# Mutating a nanobody against a Kordiimonas helix-turn-helix protein

The target is a helix-turn-helix domain-containing protein from Kordiimonas sp., possibly one domain of it.

Target sequence: MDNLKRTIGQRVKLLRSARHLSQEQLAEEIGRGISSISKLERGIMMPGIDTLVLLAGALNCSLDDFVRPLEDTAMKAKGRGERAHLDQEAWAVLANLDNVELKAVISTARAISDLHKSRS

Starting nanobody, numbered sequentially like the target: QVQLQESGGGLVQPGGSLRLSCAASGSLSRFAFMGWYRQDPGKGRELVALIFGRGGLNYAGSVKGRFTISRDNAKNTVYLEMSSLKPEDTAVYYCNARPRSGGDGGPDFWGQGTQVTVSS

All structures here are predictions, and each effect comes from comparing modelled interfaces rather than from measurement.

1. G103N, in the nanobody's CDR3, is predicted to be beneficial. The glycine only grazes target G33, and the asparagine has no lasting contact with the target, so the contacts do not explain the gain. This variant replaces the starting design as the template, the best design so far and the basis for further mutations.

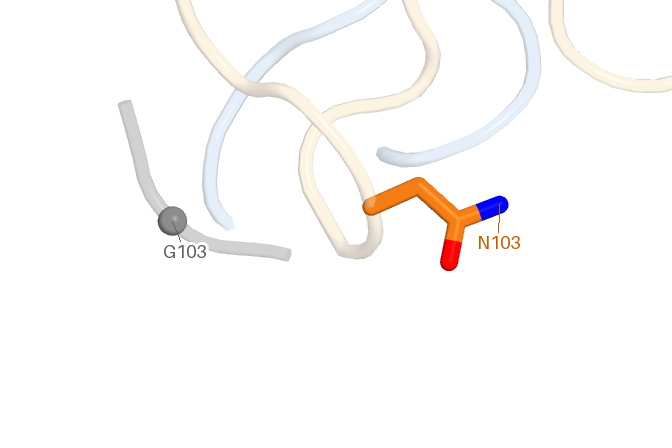
G103N with the old binder laid onto the new pose; close-ups show old side chains in gray, new ones in orange and target residues in blue, though none is near enough to draw here. These views use one predicted model apiece and draw its polar contacts as dashes; the description keeps to bonds found in a majority of the models.

2. F52N with R54L, both in CDR2, ranks far lower. In the template, F52 lies against target E29, L54, G57 and A58. Binder R54 rests on target L21 and E29, engaging the latter through a salt bridge and a backbone hydrogen bond. The variant cannot be placed reliably. Losing an aromatic surface and a complementary charge could each matter, and the template stays.

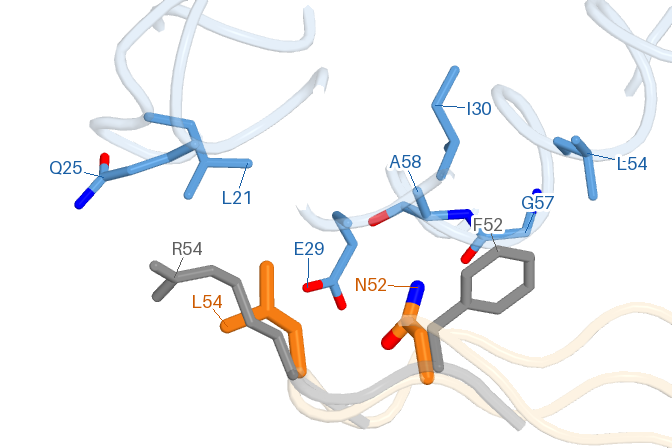
F52N and R54L laid onto the earlier pose, with target L21, E29, L54, G57 and A58.

3. G56N, in CDR2, is inferior by the score and is not kept. The glycine brushes target G57, whereas the asparagine hydrogen-bonds to the backbone of target A58. However, target E29 loses its packing with binder A32 and its hydrogen bond with the backbone of binder G53. The new bond may come at the cost of a shift in the loops.

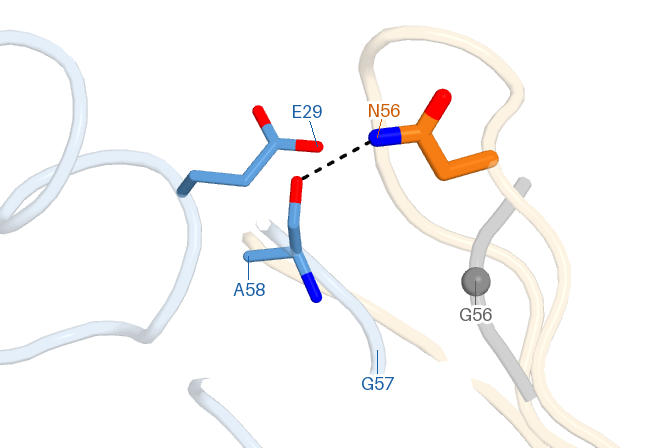
G56N with target E29, G57 and A58.

4. N58L, R100K and the reversion N103G are together predicted to be neutral. In CDR2, L58 gives up the asparagine's hydrogen bond to the backbone of target V53 and lies against V53 and G57. In CDR3, K100 rests on target E28 in place of the arginine's salt bridge to E29, and G103 forms a backbone-to-backbone hydrogen bond with target G33. Gains and losses may cancel, and the template is unchanged.

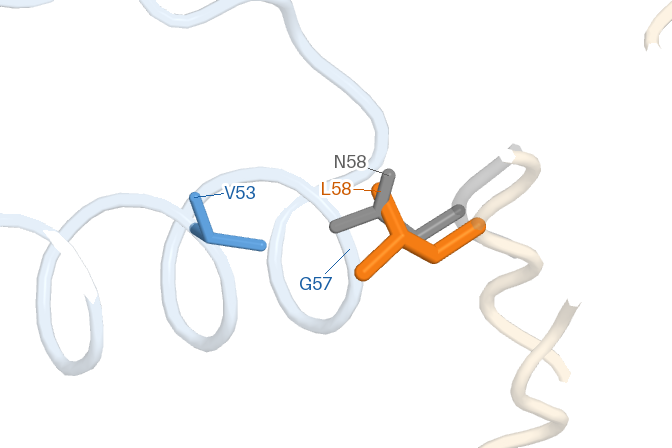
N58L with target V53 and G57.

5. L50Y, G53K and R98W give a design that ranks far lower. In the template, CDR2's L50 just reaches target L54, and the G53 backbone bonds to target E29. CDR3's R98 lies on target G31, near the like-charged R32. The variant has no dependable pose and is dropped. All three side chains grow, so crowding is plausible, though it cannot be pinned on one site.

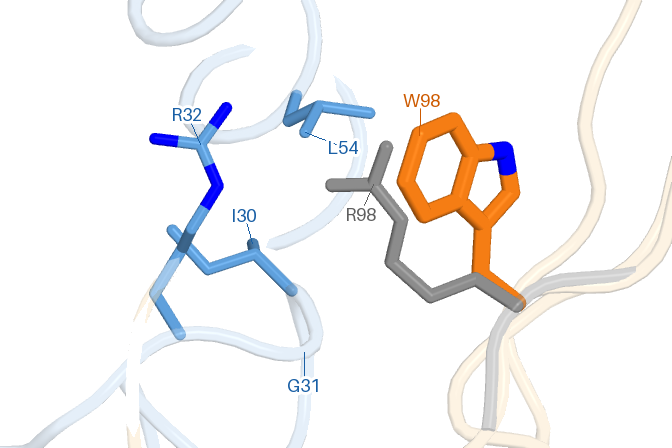
R98W laid onto the earlier pose, with target I30, G31, R32 and L54.

6. F52W with R54M is predicted to be strongly deleterious, leaving the template in place. The model no longer settles on a binding arrangement. Tryptophan is aromatic but may be too large for the phenylalanine's seat on target E29, L54, G57 and A58. Methionine keeps much of the arginine's length but cannot form its salt bridge to target E29.

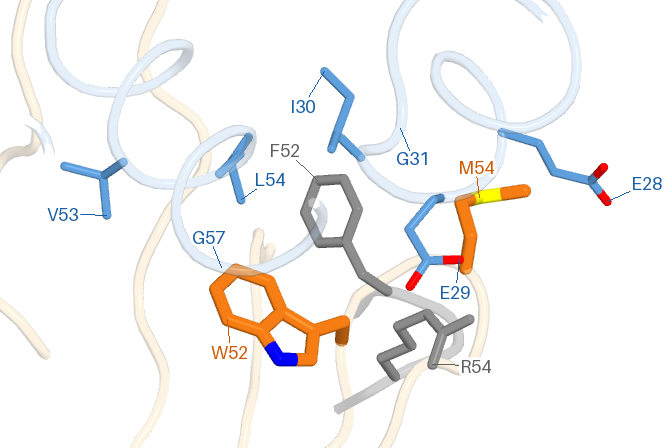
F52W and R54M with target E28, E29, I30, G31, V53, L54 and G57.

7. G56N with N58L is superior by the score and becomes the template. N56 again bonds to the backbone of target A58, while L58 exchanges a hydrogen bond for nonpolar contact with target V53 and G57. The contacts to target E29 that are lost in trial 3 survive here. Since the two variants differ only by N58L, leucine is the preferred residue when N56 is present, probably because it suits this hydrophobic helix surface.

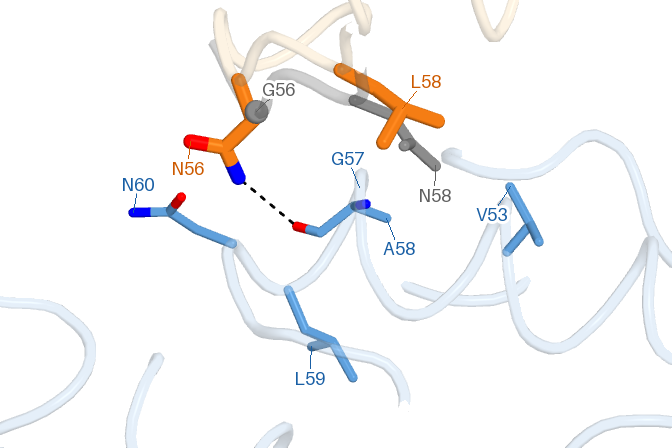
N58L and G56N with target V53, G57, A58, L59 and N60.

8. N56H with R98M ranks far lower and is discarded. The template's N56 bonds to the backbone of target A58, and its R98 now bonds to the backbone of target I30 while lying on G31. The variant's placement is uncertain. Methionine removes the positive charge near target R32, but also the arginine's hydrogen-bonding group, and histidine may not reproduce the asparagine's geometry.

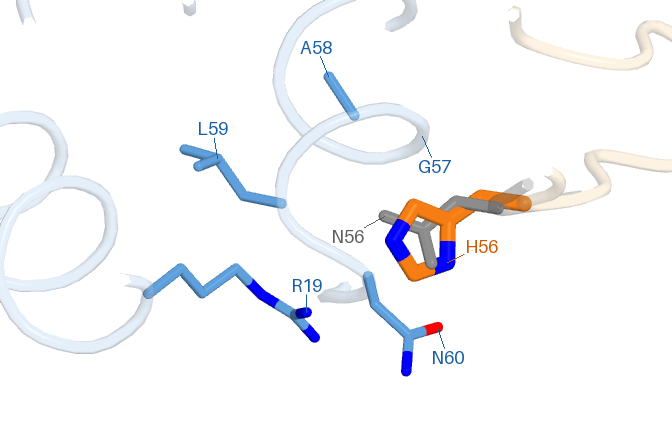
N56H with target R19, G57, A58, L59 and N60.

9. F52L, R100M and S101R are far inferior by the score, so the template stands. Binder L52 still meets target E29, G57 and A58 but no longer reaches L54. In CDR3, R100 by now only skims target E28 and E29, and M100 makes no stable contact. S101 lies against target G31 and R32 and bonds to the R32 backbone, whereas R101 merely grazes G31.

Elsewhere, binder A32 leaves target I30, and the backbone of binder R54 loses its bond to target E29. New hydrogen bonds, from binder N56 to target E29 and from binder D104 to the target G33 backbone, apparently do not compensate.

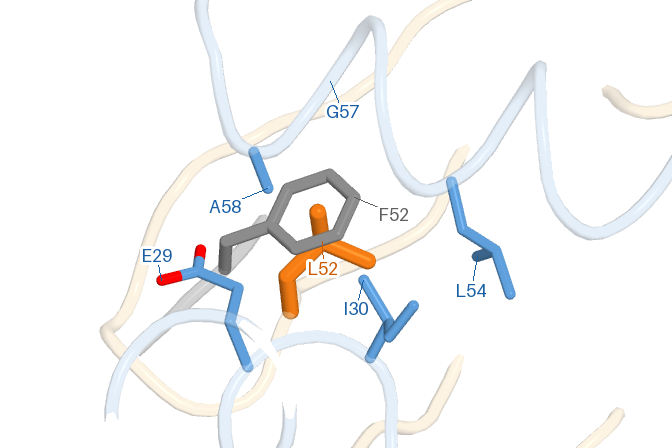
F52L with target E29, I30, L54, G57 and A58.

10. F33Y, R100K and G105D together rank higher and are carried forward. In CDR1, Y33 preserves the phenylalanine's packing against target I30 and L54. K100 turns a faint contact into packing and a salt bridge with target E28. D105 has no persistent contact, where the glycine brushed target G31.

Nearby, binder D104 now rests on target R32 and bonds to the G33 backbone, and binder R98 shifts its hydrogen bond from the backbone of target I30 to that of G31. A better-seated CDR3 may explain the gain, but no single mutation can take the credit. K100 also appears in trial 4, without this salt bridge or a net gain.

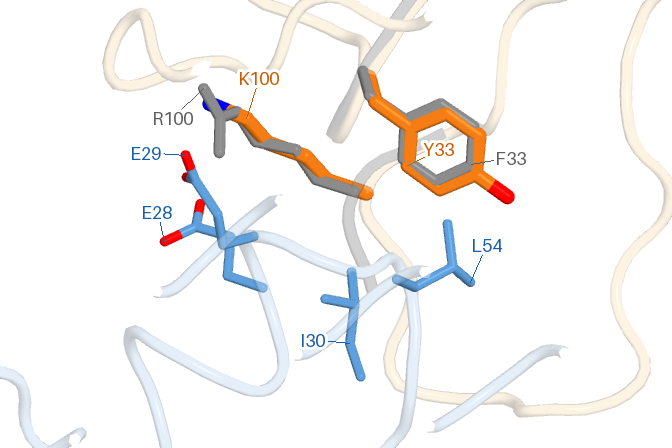
F33Y and R100K with target E28, E29, I30 and L54.

11. L58D is predicted to be strongly deleterious and is rejected. The leucine covers target V53 and G57, and with aspartate the model finds no convincing pose. This single mutation suggests that the patch tolerates a negative charge poorly, since aspartate would have to shed water against a largely nonpolar surface. Asparagine, similar in size but uncharged, is accommodated here in earlier designs.

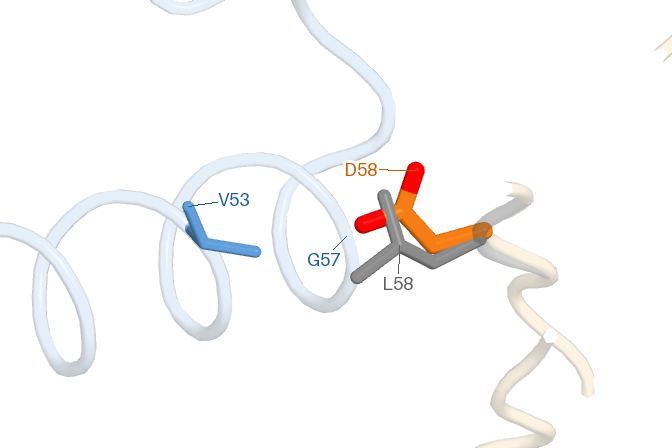
L58D laid onto the earlier pose, with target V53 and G57.

12. A32Y, Y33G and L58F rank far below the template, which is retained. In the template, CDR1's A32 and Y33 both touch target I30, Y33 also meets target L54, and L58 covers target V53 and G57. The variant cannot be positioned with confidence. Moving the ring one residue along may crowd one spot and empty the next, while phenylalanine may fit poorly at 58.

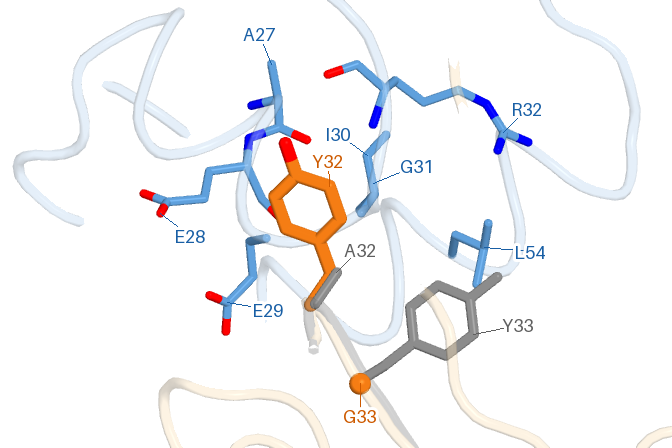
A32Y and Y33G laid onto the earlier pose, with target E29, I30, G31, R32 and L54.

13. F52W, R54M and N56R are far inferior by the score and are not adopted. As in trial 6, no trustworthy pose emerges. The template's R54 now lacks its salt bridge, though it still lies on target L21 and E29 and bonds to E29 through its backbone, so lost charge pairing is an incomplete explanation. The larger ring at 52 may be at fault, or the long arginine replacing N56 beside target A58.

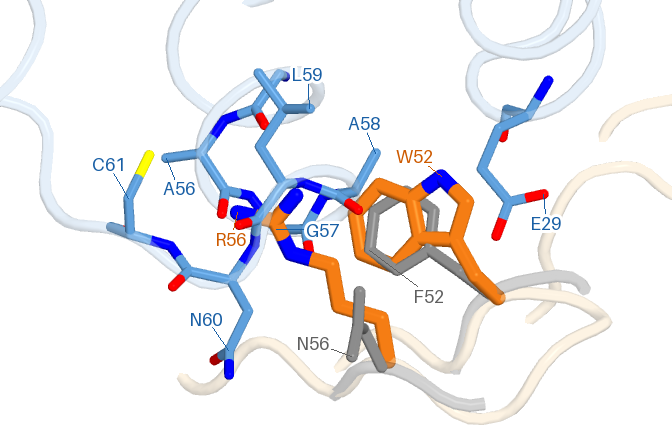
F52W and N56R laid onto the earlier pose, with target E29, G57, A58, L59 and N60.

14. The combination F52W, N56Y and K100Y is predicted to be strongly deleterious, and the template holds. The binding arrangement is again unresolved, this time with binder R54 intact. Bulky rings replace the phenylalanine on target L54, the asparagine bonded to target A58 and the lysine paired with target E28. Both crowding and lost polar contacts could contribute.

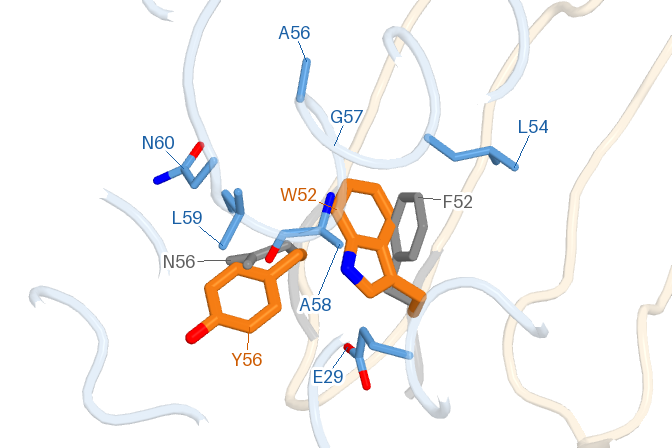
F52W and N56Y laid onto the earlier pose, with target E29, L54, G57, A58 and N60.

15. F52Y with R98H ranks far lower and is set aside. The model cannot place the variant reliably. Tyrosine adds only a hydroxyl, but that group may lack room or a partner around target L54, G57 and A58. Alternatively, histidine may be too short to maintain the arginine's hydrogen bond to the backbone of target G31.

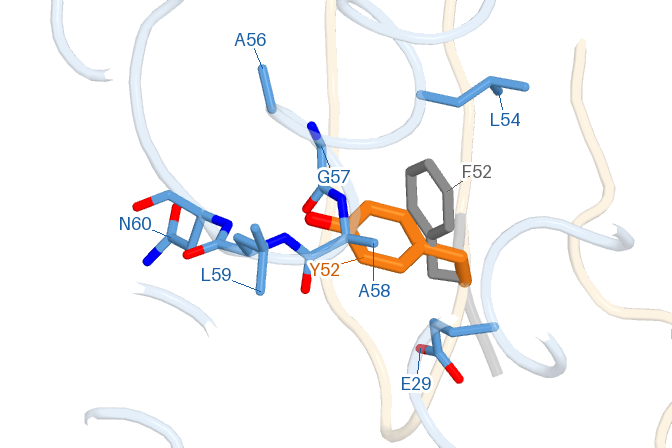
F52Y laid onto the earlier pose, with target E29, L54, G57 and A58.

16. F52L, S101T and G102Y are far inferior by the score and are not kept. In CDR3, T101 and Y102 touch the target's G31 to I34 stretch only lightly, much like the residues they replace. Binder R54 gains a salt bridge and N56 a hydrogen bond to target E29, while the backbone of binder G53 loses its bond there.

As in trial 9, binder L52 misses target L54 and binder A32 loses target I30. The repetition suggests that the phenylalanine helps seat the neighbouring loops, although position 52 is never mutated alone.

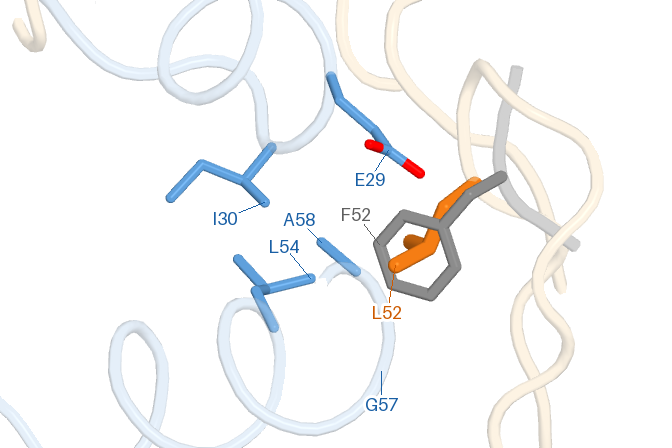
F52L with target E29, I30, L54, G57 and A58.

The best design overall is the template from trial 10, carrying F33Y, G56N, N58L, R100K, G103N and G105D. It ranks far higher than the starting nanobody, and its interface is predicted with confidence.

Final sequence: QVQLQESGGGLVQPGGSLRLSCAASGSLSRFAYMGWYRQDPGKGRELVALIFGRGNLLYAGSVKGRFTISRDNAKNTVYLEMSSLKPEDTAVYYCNARPKSGNDDGPDFWGQGTQVTVSS

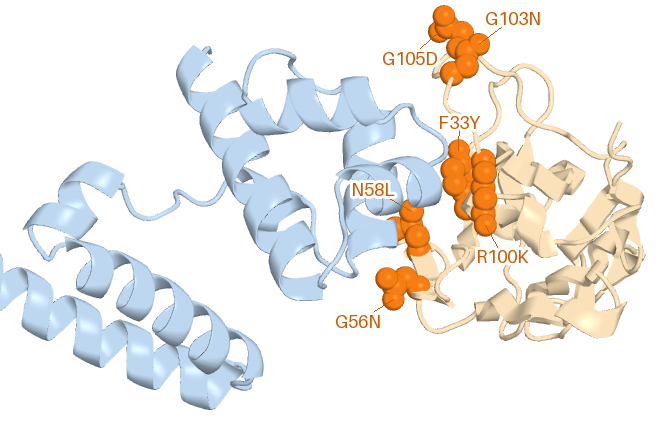
The final complex, with the target pale blue, the binder pale orange and side chains that differ from the start as orange spheres.

The predictions favor a binder that closely covers the target's nonpolar surface at I30, V53, L54, G57 and A58. That means a small residue at binder position 32, phenylalanine or tyrosine at 33, phenylalanine at 52 and leucine at 58.

Around this core, they favor well-placed polar groups. The backbones of binder G53 and R54 bond to target E29, with the arginine also resting on target L21. Binder N56, favored in combination with L58, bonds to the backbone of target A58. In CDR3, R98 bonds to the target G31 backbone, K100 pairs with target E28, and D104 lies on target R32 while bonding to the G33 backbone and S36. Binder N103 and D105 are retained without steady contacts of their own.

The clearest thing to avoid is aspartate at binder position 58. Every variant that replaces F52, R54 or R98 also ranks far lower, as do those with bulkier residues in place of N56, although these changes always come with other mutations. Extra hydrogen bonds or salt bridges do not appear to rescue a design whose nonpolar packing has loosened.